The nanobody in this design covers a mostly helical face of its target, where small, nonpolar side chains lie between charged patches. The target is an HTH arsR-type domain-containing protein from Actinomycetota, possibly just one domain of it. All structures and binding effects described here come from computation, and none has been measured.

Target sequence: MVKSRRSTSTEVLARCCTPGGDAPLSAHEALAMAGDLKVLADPVRLRLLSLIAASEASEACACDLVPSLGRSQPTVSHHLSVLTAAGFVTREQRGRWAWYRVVPERMAALGHAVAAFSDARG

Starting nanobody: QVQLVESGGGLVQPGGSLRLSCAASGFTSGFVNMGWYRQAPGKQRELVARFFSSGFTHYADSVKGRFTISGDNAKNTVYLQMNSLKPEDTAVYYCNARELLDSDGDEWAEYWGQGTQVTVSS

Residues are numbered sequentially along each chain, without an antibody numbering scheme. At the start, the binder's N33 (CDR1) and R98 (CDR3) hydrogen-bond to the backbone of target A85 and T84, respectively. In CDR2, F52 and F56 rest against the target around R106. In CDR3, W108 covers target V39, V82, A85 and A86, while D106 forms a salt bridge with target R45. Each round makes substitutions in the running best and is compared with it.

What do F51H in CDR2 and L100R in CDR3 do together? Result: the modelled interaction gets stronger, and the pair becomes part of the running best. Position 51 has no lasting target contact with either side chain, and position 100 only grazes target G35 before and after. Binder W108 even loses its contact with target V39, so the contacts do not explain the gain.

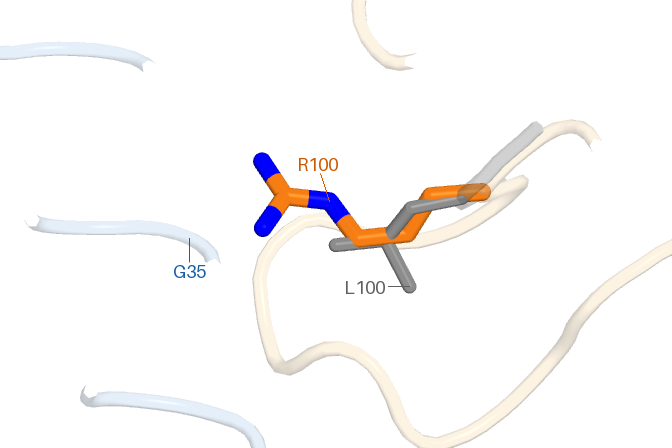
L100R beside target G35, with the old side chain in gray, the new one in orange and the target in blue. Dashes in these pictures mark polar contacts in a single prediction; only those that persist from model to model count as bonds in the text.

How does CDR3 respond to R98A with W108I? Result: computed binding goes down. Isoleucine keeps tryptophan's contacts with target V82, A85 and A86, but alanine loses arginine's hydrogen bond to the T84 backbone and hardly reaches A85. The pose shifts, and binder R50 takes over that bond. Losing R98 is a plausible cause, though the two substitutions are not separated.

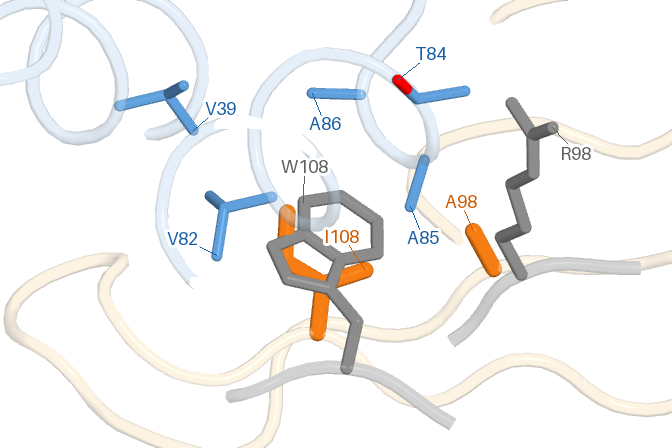
W108I and R98A with target V39, V82, T84, A85 and A86.

What happens with S54P and G55R in CDR2? Result: the pair is predicted to impair binding severely. Binder S54 only brushes target A32 and R106, and G55 makes no regular contact, yet the variant cannot be placed reliably. Adding proline and removing glycine both restrict the backbone, which may distort the loop.

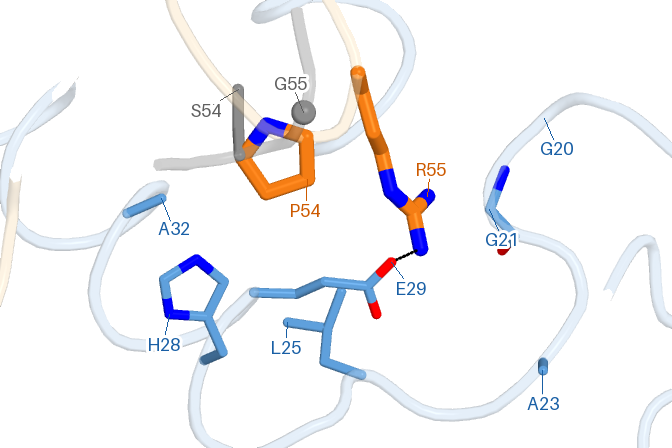
S54P and G55R with target residues including L25, H28, E29 and A32.

How do G105Y and D106F fare in CDR3? Result: the modelled interaction gets much weaker, with no dependable pose. Binder G105 lies close to target V39, R45 and V82, where a ring may not fit. Phenylalanine at 106 removes an acid from beside target D42, but it also gives up the salt bridge to R45.

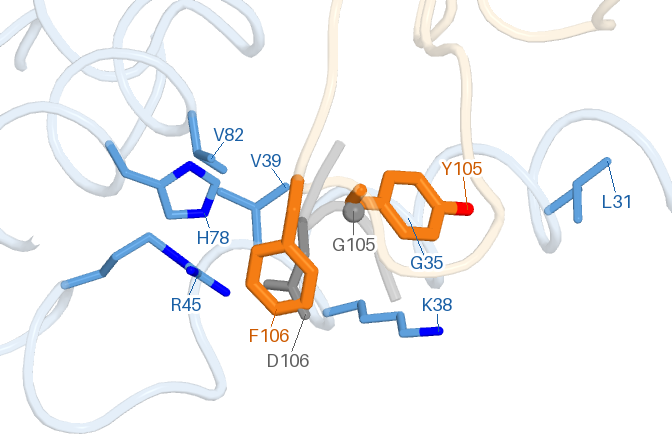
D106F and G105Y with target residues including K38, V39, R45, H78 and V82.

What does G55S do on its own? Result: computed binding falls sharply. Serine is a small addition at a position with no sustained target contact, yet the pose becomes uncertain. Glycine can adopt backbone angles that are costly for other residues, and CDR2 may depend on that.

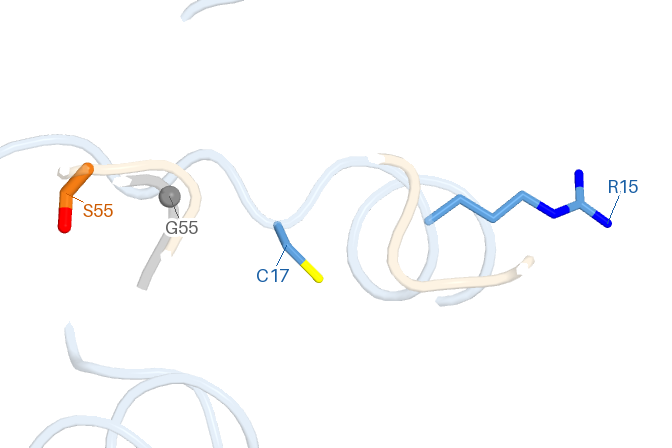
G55S with target R15 and C17.

And G105F alone? Result: it is predicted to impair binding greatly. Even with the binder's D106 retained, no convincing complex emerges. The light contact between glycine and target V39 and V82 may reflect a tight space or a loop shape that needs glycine.

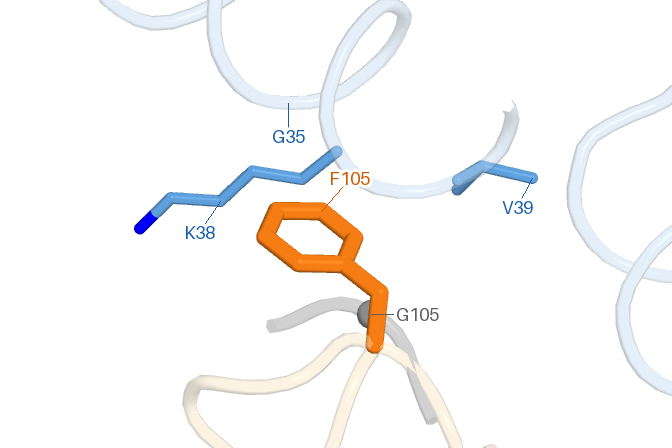
G105F with target G35, K38 and V39.

What about G55T? Result: the modelled interaction becomes far weaker. Branched threonine, like serine, leaves the binder without a trustworthy placement. Since G55 has no steady target contact to lose, loop geometry remains the likelier explanation.

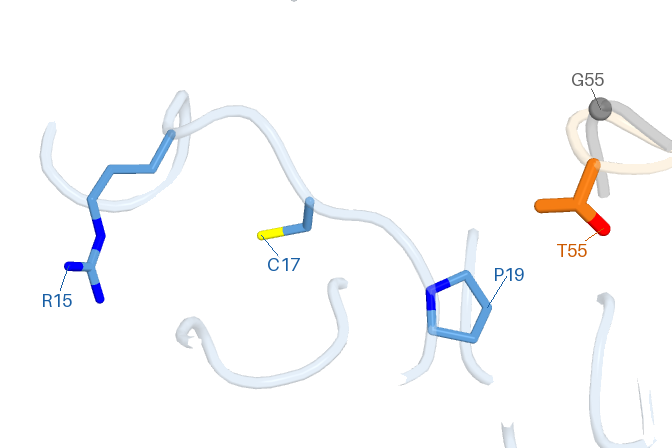
G55T with target R15, C17 and P19.

What comes of pairing F52W with R98K? Result: computed binding drops steeply, and the pose is unresolved. Binder F52 normally lies against target G87 and R106, while R98 bonds to the T84 backbone. Tryptophan is bulkier, and lysine has less reach and a different hydrogen-bonding geometry, so either could be responsible.

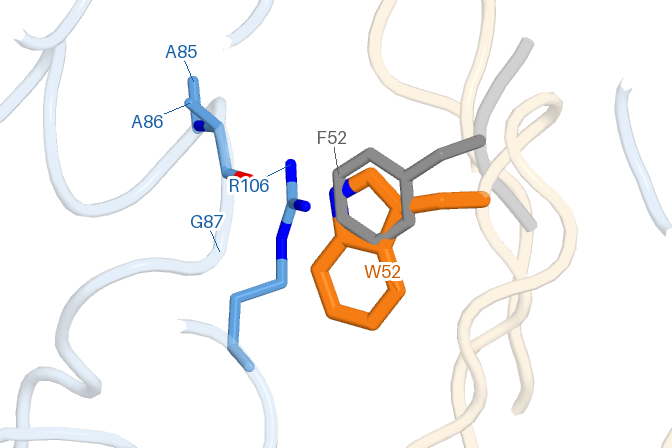
F52W with target A85, A86, G87 and R106.

How do T28S in CDR1 and D106E in CDR3 compare? Result: they are predicted to improve binding, and both carry forward. Binder position 28 has no stable target contact either way. Glutamate keeps the R45 salt bridge, still near the like-charged D42, and adds a hydrogen bond to target H78, while binder S53 loses a backbone bond to target H28. Glutamate's extra reach probably helps, but it is not tested alone.

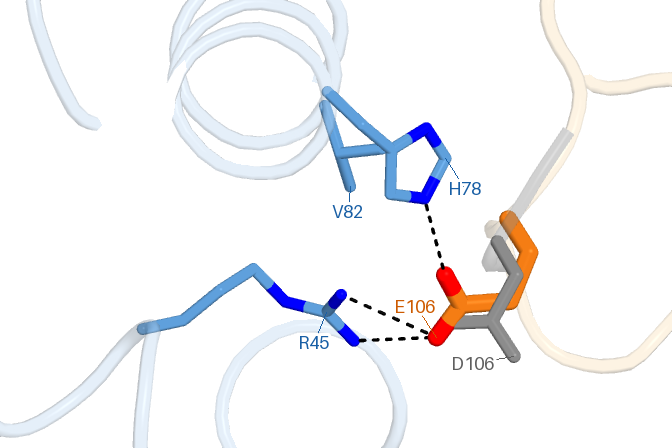
D106E with target R45, H78 and V82.

What follows from N33D with G105T? Result: the modelled interaction weakens drastically, leaving no credible pose. Binder N33 hydrogen-bonds to the target's A85 backbone, and aspartate cannot donate such a bond as an amide can. Threonine also replaces the glycine beside target V39 and V82, so the blame cannot be assigned.

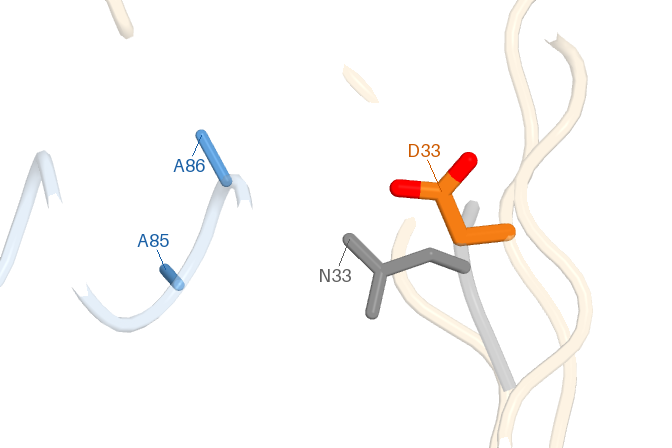
N33D with target A85 and A86.

What does the reversal R100L do? Result: computed binding goes down. Arginine skims target L31, G35 and D36, whereas leucine makes no lasting contact. Other contacts rearrange, with binder F31 trading target L31 for G35 and R98 losing its packing against T84. This supports a contribution from R100, perhaps through its length and its positive charge near D36.

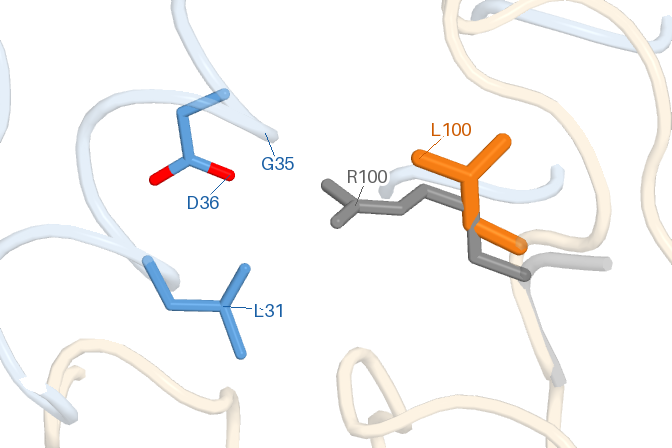
R100L with target L31, G35 and D36.

Where do F56Y and E106L lead? Result: a large loss of binding is predicted, and the binder's position is uncertain. Tyrosine adds a hydroxyl to the ring lying against target E105, R106 and A109. Leucine can make neither glutamate's salt bridge to R45 nor its hydrogen bond to H78, a likely cost, although the effect of tyrosine alone is unknown.

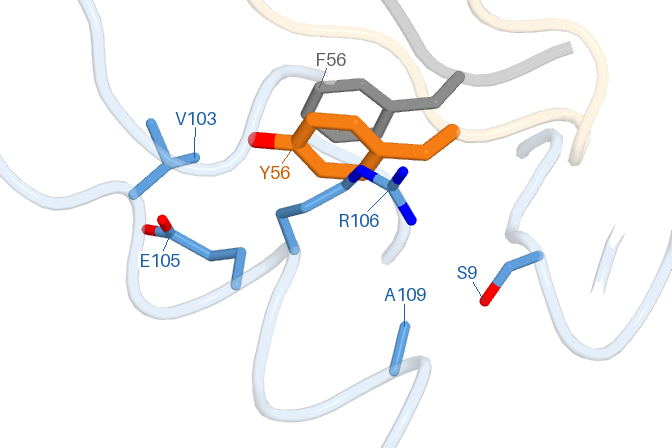
F56Y with target residues including V103, E105, R106 and A109.

How does F52Y behave in CDR2? Result: computed binding stays about the same, and the running best keeps phenylalanine. The pose shifts, but tyrosine still sits against target G87 and R106. The ring appears to supply the contact, with little gained from the hydroxyl.

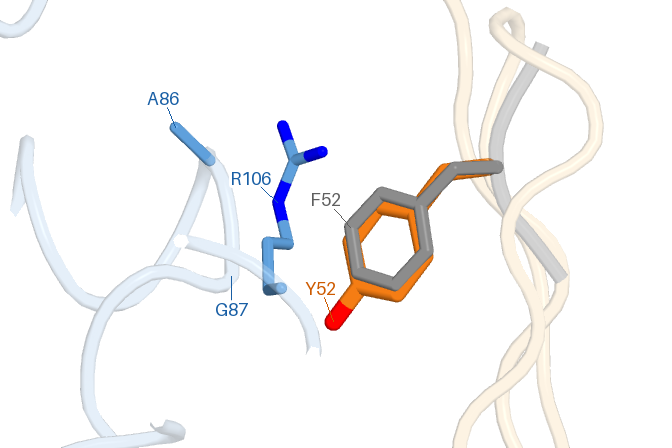
F52Y with target A86, G87 and R106.

What is the effect of S53R with R98L? Result: the modelled interaction gets weaker. Binder position 53 remains marginal, just reaching target H28. Leucine at 98 keeps contact with A85 but loses the T84 backbone bond, which binder R50 again picks up. New contacts from binder F52 to target A86 and from R100 to G35 apparently do not compensate.

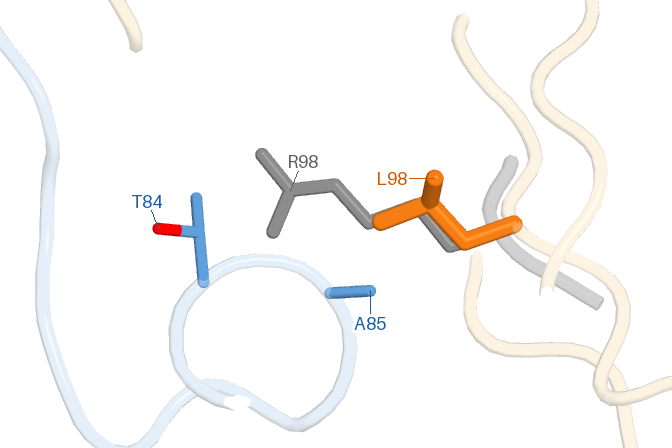
R98L with target T84 and A85.

What does F56S do in CDR2? Result: computed binding rises sharply, making this the new running best. Serine only grazes target E105, R106 and A109, where phenylalanine sat closely. Elsewhere, binder F31 gains contact with target H28, and framework residues Q44 and L47 meet target Q93 and T90, respectively. Removing the ring may let the nanobody settle across a broader surface.

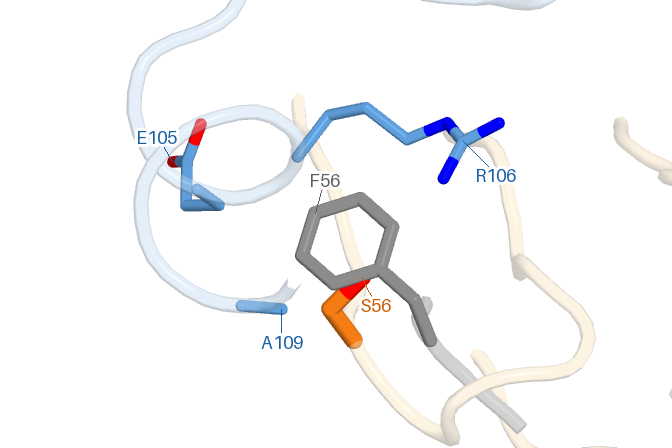
F56S with target E105, R106 and A109.

And F52Q, in the same loop? Result: it is predicted to impair binding heavily, with no reliable pose. Glutamine replaces the flat ring against target G87 and R106 with a flexible, polar side chain. Given that tyrosine is tolerated, this spot seems to need a ring of about that size.

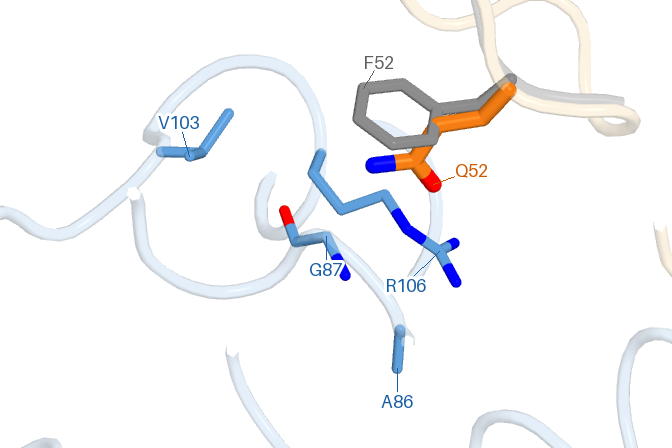
F52Q laid onto the earlier design's pose, with target A86, G87, V103 and R106.

How do R100K and G105N play out in CDR3? Result: the modelled interaction gets much weaker. Lysine gains a hydrogen bond to the target's G35 backbone, but asparagine loses glycine's light contact with V39 and V82. The pose shifts, and binder F31 comes away from target H28 and L31. Earlier G105 replacements make asparagine a suspect, though lysine may contribute.

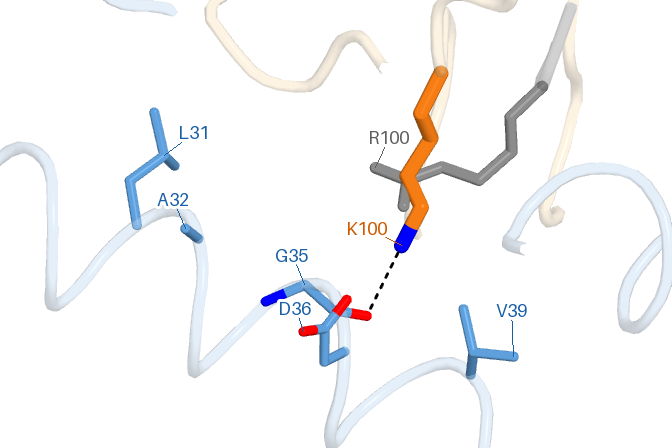
R100K with target L31, A32, G35, D36 and V39.

The best design overall carries T28S, F51H, F56S, L100R and D106E. It is predicted to bind far better than the start, with a confidently modelled interface.

Final nanobody: QVQLVESGGGLVQPGGSLRLSCAASGFSSGFVNMGWYRQAPGKQRELVARHFSSGSTHYADSVKGRFTISGDNAKNTVYLQMNSLKPEDTAVYYCNARERLDSDGEEWAEYWGQGTQVTVSS

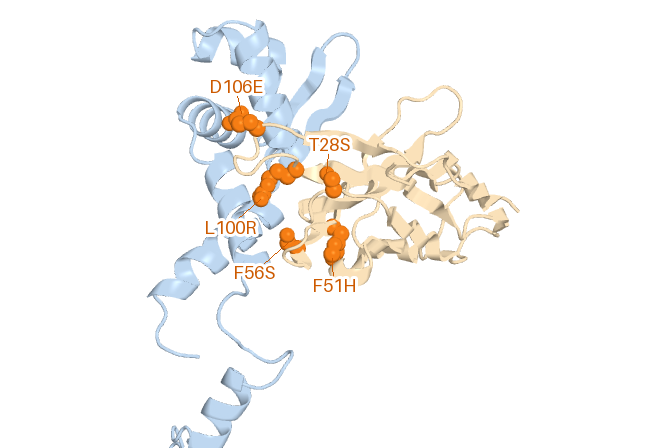
The final complex, with the target in pale blue, the binder in pale orange and the side chains that differ from the start as orange spheres.

Against this target, the predictions favor hydrogen-bond donors at binder N33 and R98 for the backbone of target A85 and T84, with nonpolar contacts around them. Binder W108 covers A85 and A86, F31 meets H28, L31 and A32, and phenylalanine or tyrosine at 52 suits G87 and R106. Acidic binder residues match the target's basic ones: E106 pairs with R45 and bonds to H78, D104 pairs with K38, and D61 with R101. Binder H58 contacts target V103 and E105, while Q44 and L47 extend the interface onto the target's strands.

The predictions also favor small serine over phenylalanine at binder position 56, and arginine over leucine at 100. They argue against replacing G55 or G105, however little those glycines touch the target, and against glutamine at 52. Replacing N33 or R98, or removing the acid at 106, also looks risky, though that evidence comes only from paired substitutions.